Mutating a minibinder against Cas2

The target is the CRISPR-associated endoribonuclease Cas2.

Target sequence: MILVAYDIANDKVRTRFSKFLAKFGHRLQYSVFQIKHSEKILNNITTEIEHRYRKEFCGADSVMIFRIPEHAETKTIKFGYAKDMDSDILFL

Starting binder sequence: NPGSEPVEVIYIIAPPENERLPGVVEKVLDVVEKMPSVSEDAIEQIQAYRDNLVEKLKEIKAARQ

Here is the predicted structure of the unmutated complex.
């Protein structure tokens, strides 16, 4: 998954940036968004940051983008199989 | 051999001496610790990255004295 985390001091800049991110994903927590897993979307976000938002950030502001690996088969999926067939639970 | 996939920091914009940057990583930790799809290994990698930022900030502070 792709997470964008930021620390932006100016309220107006922060609100505008969060509305921009909301076009491509959803908020998980204050100043943390999950973005749709797309290189095209990621390139759009980094380009907009470099060419528009960077000018508006103050010296303490920051943006970080993480790529975090996820299990291809989540525990929820394996637990679903375990409810029907106990043998699948062994992969935990 | 790719045993497990790494956590990647694919973009950063911050001043070189941003003392608040570890706090941004803590926000990410707060989120991913609650997500069952994220492995303990991935969480430990993010924690190690945060710790490295803290150590780098200590080195910068020491160099200023």
């Amino acid at each position: 998954m792709i997470l964008v985390a930021y620390d932006i001091a100016n309220d107006k800049v922060r609100t505008r940036f969060s509305k921009f991110l909301a076009k491509f994903g959803h908020r998980l927590q204050y100043s943390v968004f999950q973005i749709k897993h797309s290189e095209k979307i990621l390139n759009n976000i980094t380009t907009e940051i470099e060419h528009r938002y960077r000018k508006e950030f103050c010296g303490a502001d920051s943006v970080m983008i993480f790529r975090i690996p996820e299990h291809a088969e989540t525990k929820t999926i394996k637990f679903g199989y375990a409810k029907d067939m106990d043998s699948d639970i062994l992969f935990l | 051999n790719p045993g497990s996939e790494p956590v990647e920091v694919i973009y950063i914009i911050a001043p070189p001496e941003n003392e608040r940057l570890p706090g941004v990583v803590e926000k990410v930790l707060d989120v991913v610790e609650k997500m069952p799809s994220v492995s303990e290994d991935a969480i430990e990698q993010i924690q190690a990255y945060r710790d490295n930022l803290v150590e780098k900030l200590k080195e910068i502070k020491a160099a200023r004295q």

Every structure here is a prediction, and every outcome comes from scoring a predicted interface rather than from measurement.

Round 1. The binder receives K27->A and S37->N. K27, in the first helix, grazes the target around Q29, while loop residue S37 hydrogen-bonds to target E70 and the H71 backbone. The design ranks level with the start, which remains the running best. N37 keeps both bonds, and A27 adds a backbone bond to target Q29, so the polar exchange at 37 appears conservative.

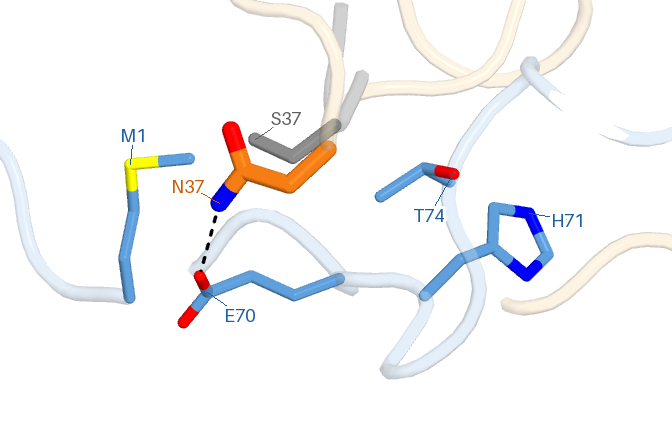
S37->N beside target E70 and H71, with the old side chain gray, the new one orange and target residues blue. Only one of the repeated predictions is pictured each time, with dashes for its possible hydrogen bonds; the text counts only contacts that most of the models share.

Round 2. Y11->S is paired with R20->Y. On the binder's strand, Y11 lies against target T46, I49, E50 and I65; helical R20 forms a salt bridge with target D7. The predicted effect is neutral. S11 loses that packing and Y20 trades the bridge for contact with target A60, suggesting that neither original side chain is essential.

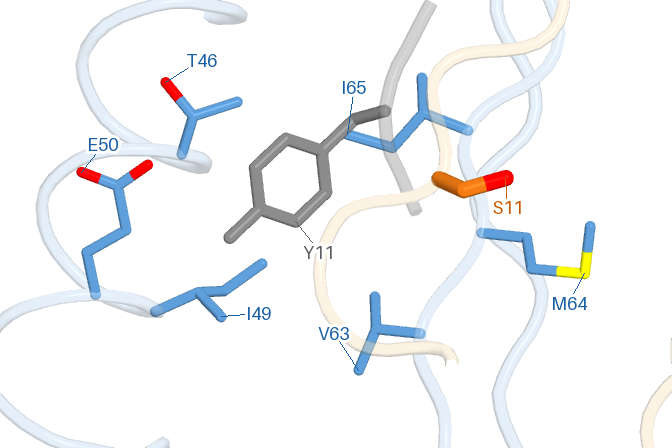
Y11->S with target T46, I49, E50 and I65.

Round 3. Y11->V accompanies V24->T, whose first-helix valine touches target A5, Y6 and M64. The ranking hardly moves. The binder shifts: V11 meets target M64, T24 loses Y6, and binder I12 reaches target I49, perhaps compensating for the tyrosine.

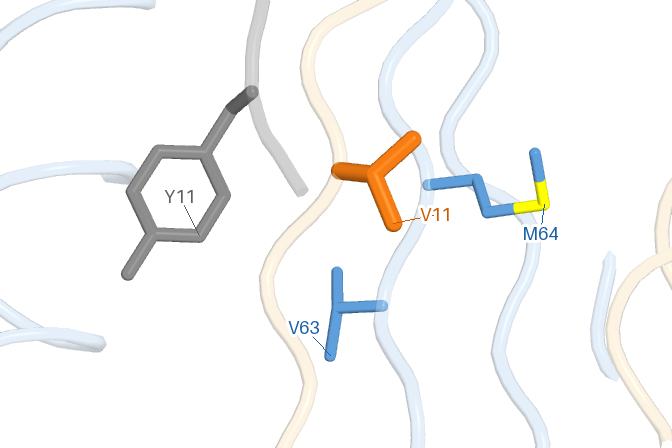
Y11->V near target V63 and M64, with the old binder overlaid on the new pose.

Round 4. I10->D and Y11->M alter neighboring strand residues, which rest on target L42 and I65 and on the patch around I49, respectively. The pair is equivalent to the running best by the score. D10 retains only its backbone bond to target I65, and M11 meets target M64. Binder I12 again reaches target I49, possibly offsetting the losses.

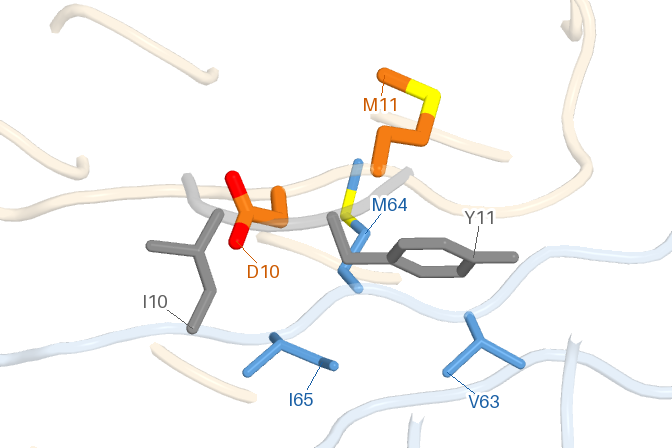
I10->D and Y11->M near target V63, M64 and I65, with the old binder overlaid on the new pose.

Round 5. Y11->R replaces the tyrosine hydrogen-bonded to target E50, and V32->L enlarges a first-helix residue just short of target L3 and I68. The result is computed to be neutral. R11 forms a salt bridge with E50 and L32 reaches both hydrophobic residues, but these gains may merely balance the lost aromatic packing.

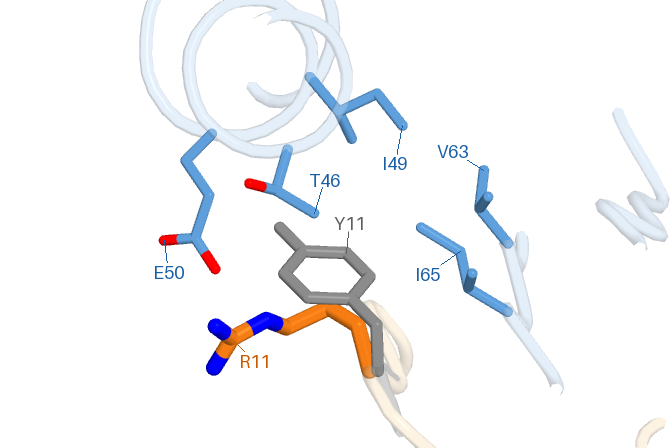
Y11->R with target T46, I49, E50 and I65.

Round 6. K27->H joins S37->N, changing the lysine skimming target Q29 and the serine bonded to target E70. The design ranks about level. H27 hydrogen-bonds to target Q29 and S31, and N37 preserves the serine's bonds. The added bonds may gain little because they replace bonds to water.

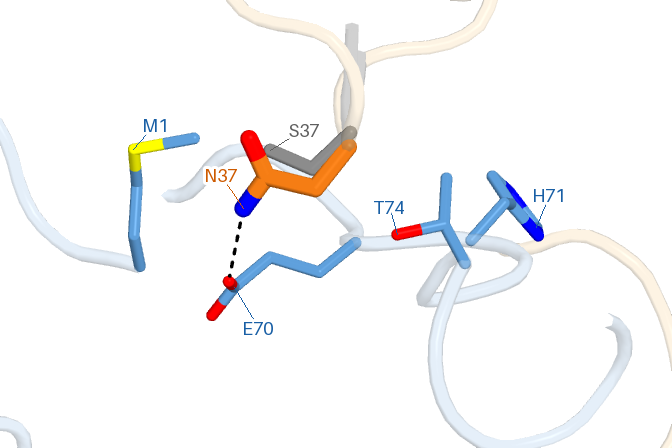
S37->N with target M1, E70, H71 and T74.

Round 7. I10->N removes the isoleucine against target L42 and I65, and A14->G removes a loop methyl group against target S62. The predicted effect is negligible, so the start still stands. N10 keeps the backbone bond, while G14 only grazes target D61. Binder I12 takes over target I49 from Y11, suggesting that the strand has more than one workable arrangement.

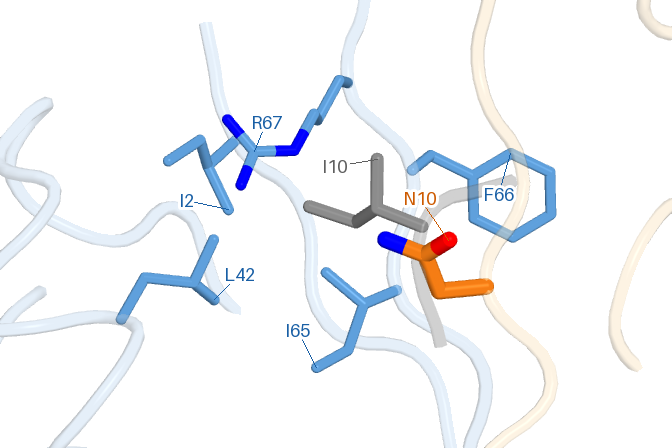
I10->N with target L42, I65 and R67.

Round 8. Two loops change through P15->K and S37->T. P15 rests on target G59, and S37 bonds to target E70 and H71. The design ranks far higher and becomes the running best, carrying both mutations forward. K15 still meets G59; T37 keeps the bonds and adds packing on H71. Threonine's extra methyl may improve the fit, and removing proline may relax the other loop, but their contributions cannot be separated.

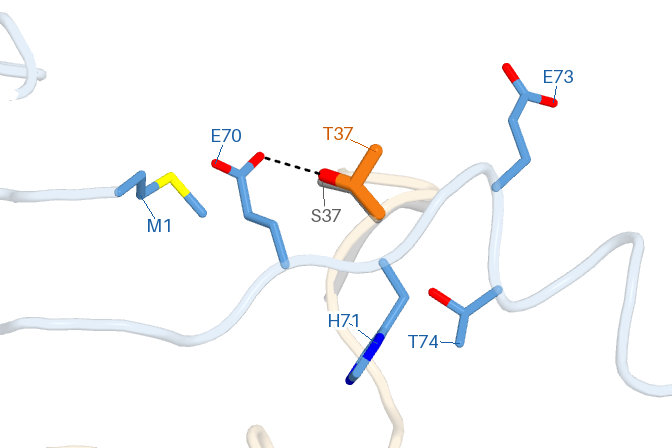
S37->T with target E70, H71, E73 and T74.

Round 9. The strand receives Y11->P and I13->Y. Y11 covers target T46, I49, E50 and I65, while I13 touches target R54 and bonds to the V63 backbone. The pair is computed to be favorable, and both enter the running best. Y13 spreads across target R54, F57, C58 and D61, hydrogen-bonding to the C58 backbone. P11, lacking an amide hydrogen, loses the backbone bond to I65, and binder I12 inherits the vacated patch. The gain plausibly reflects this arrangement together with the larger aromatic footprint.

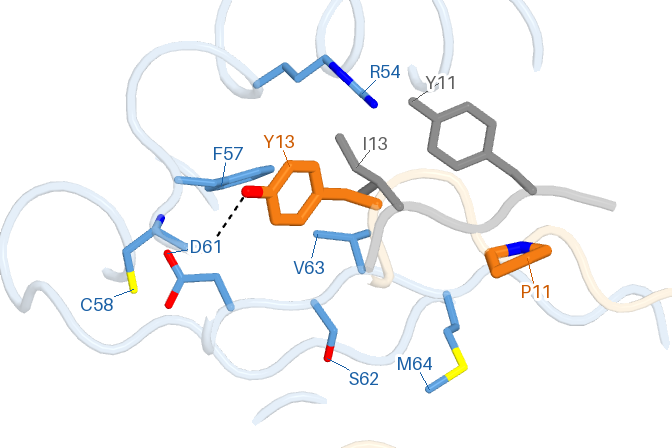
I13->Y and Y11->P with target R54, F57, C58, D61 and V63.

Round 10. V31->M lengthens a first-helix residue lying on target L28, Q29 and V32, while P36->L alters a loop proline with no steady target contact. The design is inferior by the score and is dropped. M31 gains target L3 but loses Q29, and L36 merely brushes target T74. Methionine may fit less well, or the loop leading to T37 may need proline's rigidity.

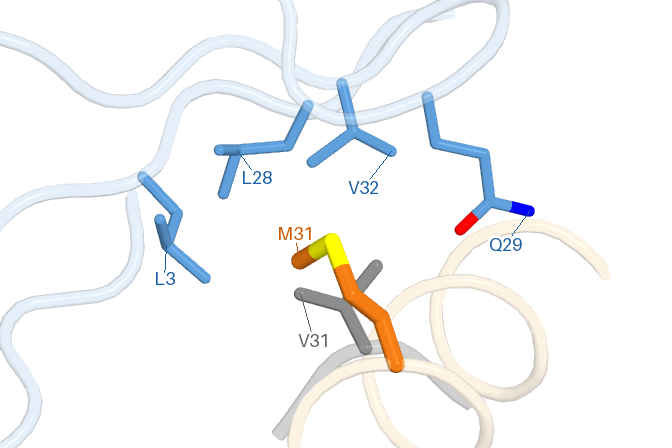
V31->M with target L3, L28, Q29 and V32.

Round 11. E5->H changes a loop residue on target P69, and V31->K puts a charge against target L28, Q29 and V32. The ranking is essentially unchanged. H5 retains P69, K31 keeps only L28, and binder K27 gains a backbone bond to Q29. Valine's full set of contacts therefore seems dispensable.

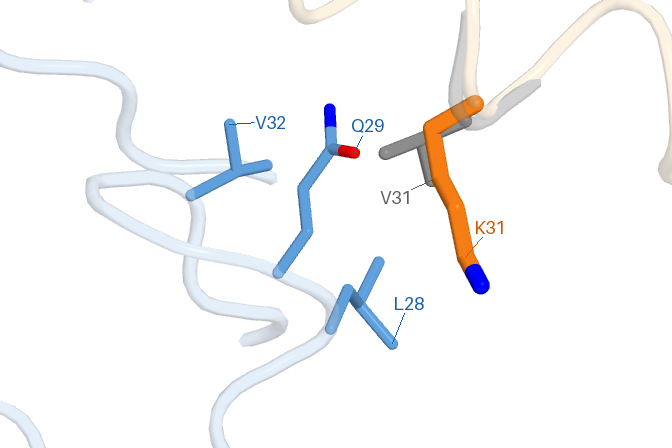
V31->K with target L28, Q29 and V32.

Round 12. I10->V shortens the strand residue on target I65, and V25->L enlarges a first-helix residue on target M64. The predicted effect is negative, so neither is kept. V10 retains only its backbone bond; L25 adds target F66, while binder L21 loses M64. Polar residues at 10 were tolerated earlier, which hints at crowding by L25, although the binder has changed since then.

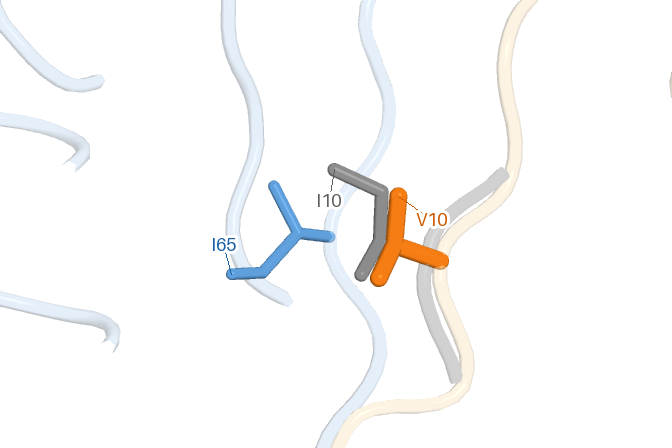
I10->V beside target I65.

Round 13. P11->F and K27->N replace residues that only skim the target, near V63 and Q29 respectively. This design ranks lower and is set aside. N27 touches target Q29 and bonds to S31. F11 reclaims target T46, I49 and E50 from binder I12 and restores the backbone bond to target I65. This return toward the starting arrangement may be the cost, though N27 could contribute.

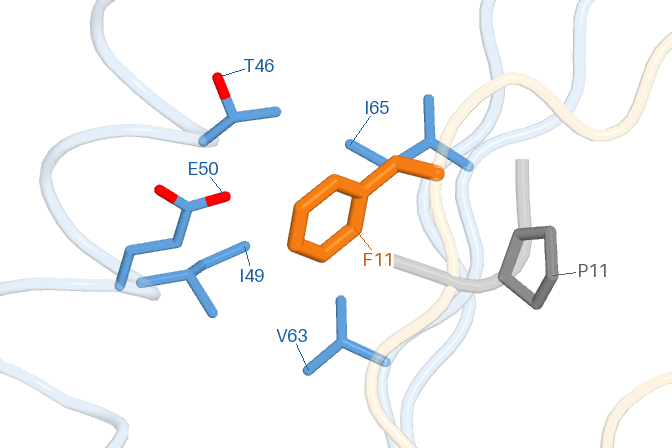
P11->F with target T46, I49, E50 and I65, with the old binder overlaid on the new pose.

Round 14. I12->W enlarges the strand residue on target T46, I49, E50, V63 and I65, while K15->P restores proline beside target G59. The combination is computed to be unfavorable and is discarded. W12 reaches the same partners, P15 barely meets G59, and binder L21 loses target M64. Tryptophan may be too bulky, or the proline may undo part of round 8's gain.

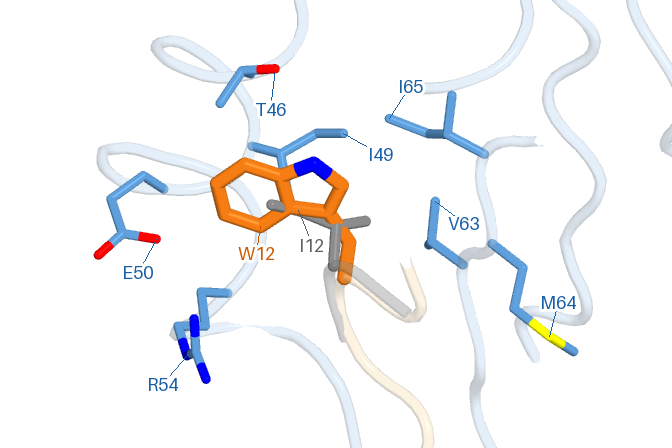
I12->W with target T46, I49, E50, V63 and I65.

Round 15. A14->V enlarges a loop residue grazing target S62, and V24->I enlarges the helix residue on target A5. The running best stays, as this design is inferior by the score. I24 adds target D7 and M64, but V14 gains little. Binder Y13 loses its backbone bond to target V63 and I12 loses target E50, suggesting that added bulk disturbs the strand.

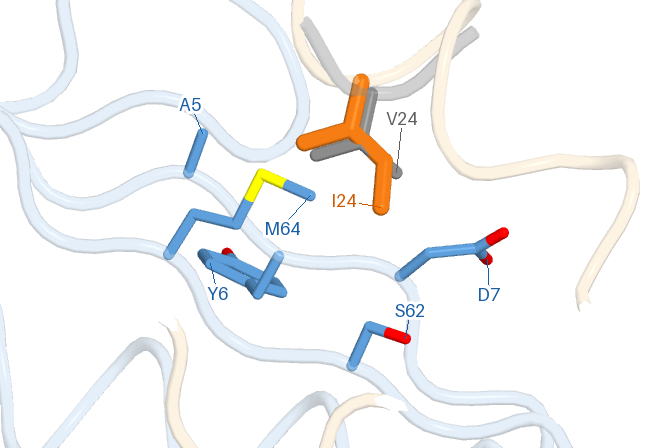
V24->I with target A5, D7 and M64.

Round 16. K15->R and S39->K change loop residues resting on target G59 and grazing target H71, respectively. The predicted effect is neutral. R15 keeps G59 and K39 settles against H71. Either long, positive side chain appears acceptable at 15.

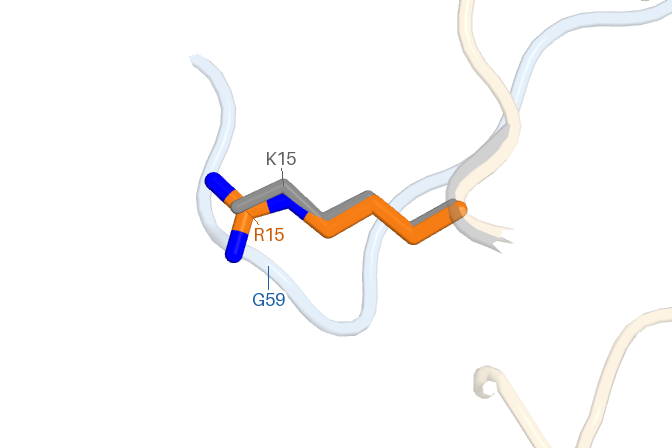
K15->R beside target G59.

Round 17. V28->W and I46->F put aromatic rings on the first and second helices, where V28 touches target F66 and I46 touches target I68. The design ranks far lower and is dropped. W28 adds target L3, A5 and I68, and F46 adds F66, but the binder shifts. Its N18 and T37 lose hydrogen bonds to target D61 and E70, and its L21 leaves target M64. The rings probably overfill the interface together.

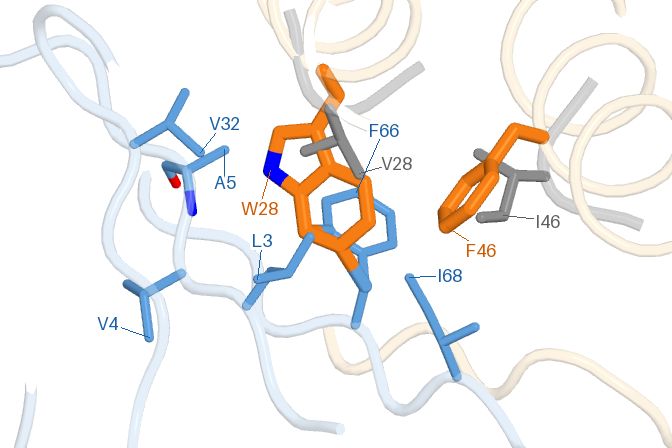
V28->W and I46->F with target L3, A5, F66 and I68.

Round 18. E5->A trims the loop residue on target P69, and D41->S changes a second-helix residue with no steady target contact. The result is computed to be neutral. A5 still touches P69 and S41 remains uninvolved, so neither negative charge seems necessary.

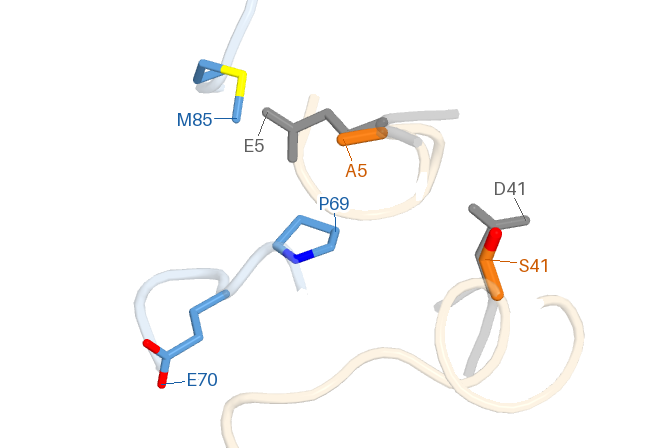
E5->A and D41->S with target P69, E70 and M85.

The best design overall comes from round 9. It carries Y11->P, I13->Y, P15->K and S37->T, and ranks far higher than the start, with a confidently predicted interface.

Final binder sequence: NPGSEPVEVIPIYAKPENERLPGVVEKVLDVVEKMPTVSEDAIEQIQAYRDNLVEKLKEIKAARQ

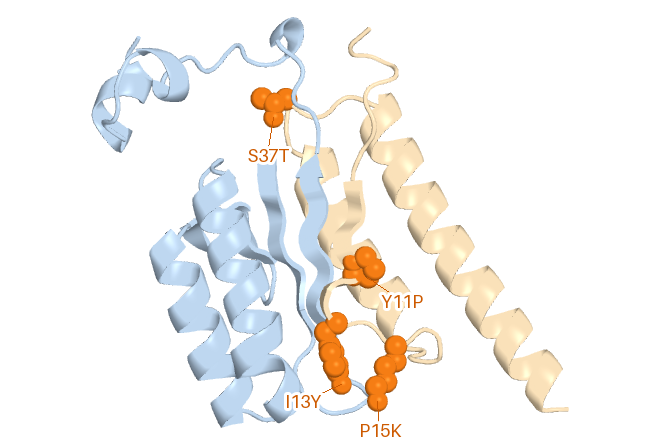
The final complex, with the target pale blue, the binder pale orange and side chains that differ from the start as orange spheres.

The predictions favor a binder strand paired with target V63, I65 and R67 through the backbones of binder residues 13, 12, 10 and 8. Along it, the best design uses proline at 11, leaving a medium hydrophobic residue at 12 to cover target T46, I49 and E50, and tyrosine at 13 to reach target R54, F57 and C58. In the binder's loops, lysine or arginine at 15 and threonine at 37 accompany the highest rankings, with T37 engaging target E70 and H71. Binder E8 and R20 supply salt bridges to target R67 and D7, though the latter appears dispensable.

Compact aliphatic side chains at binder 21, 24, 25, 28, 38 and 46 suit the target's hydrophobic surface of A5, M64, F66 and I68, while binder 5 and 41 look permissive. The predictions mainly disfavor extra bulk, especially aromatic rings at 28 and 46 together. Larger residues at 11, 12, 14, 24 and 25 also appear in lower-ranked descendants of the best design, although each comes with a second mutation that may share the blame.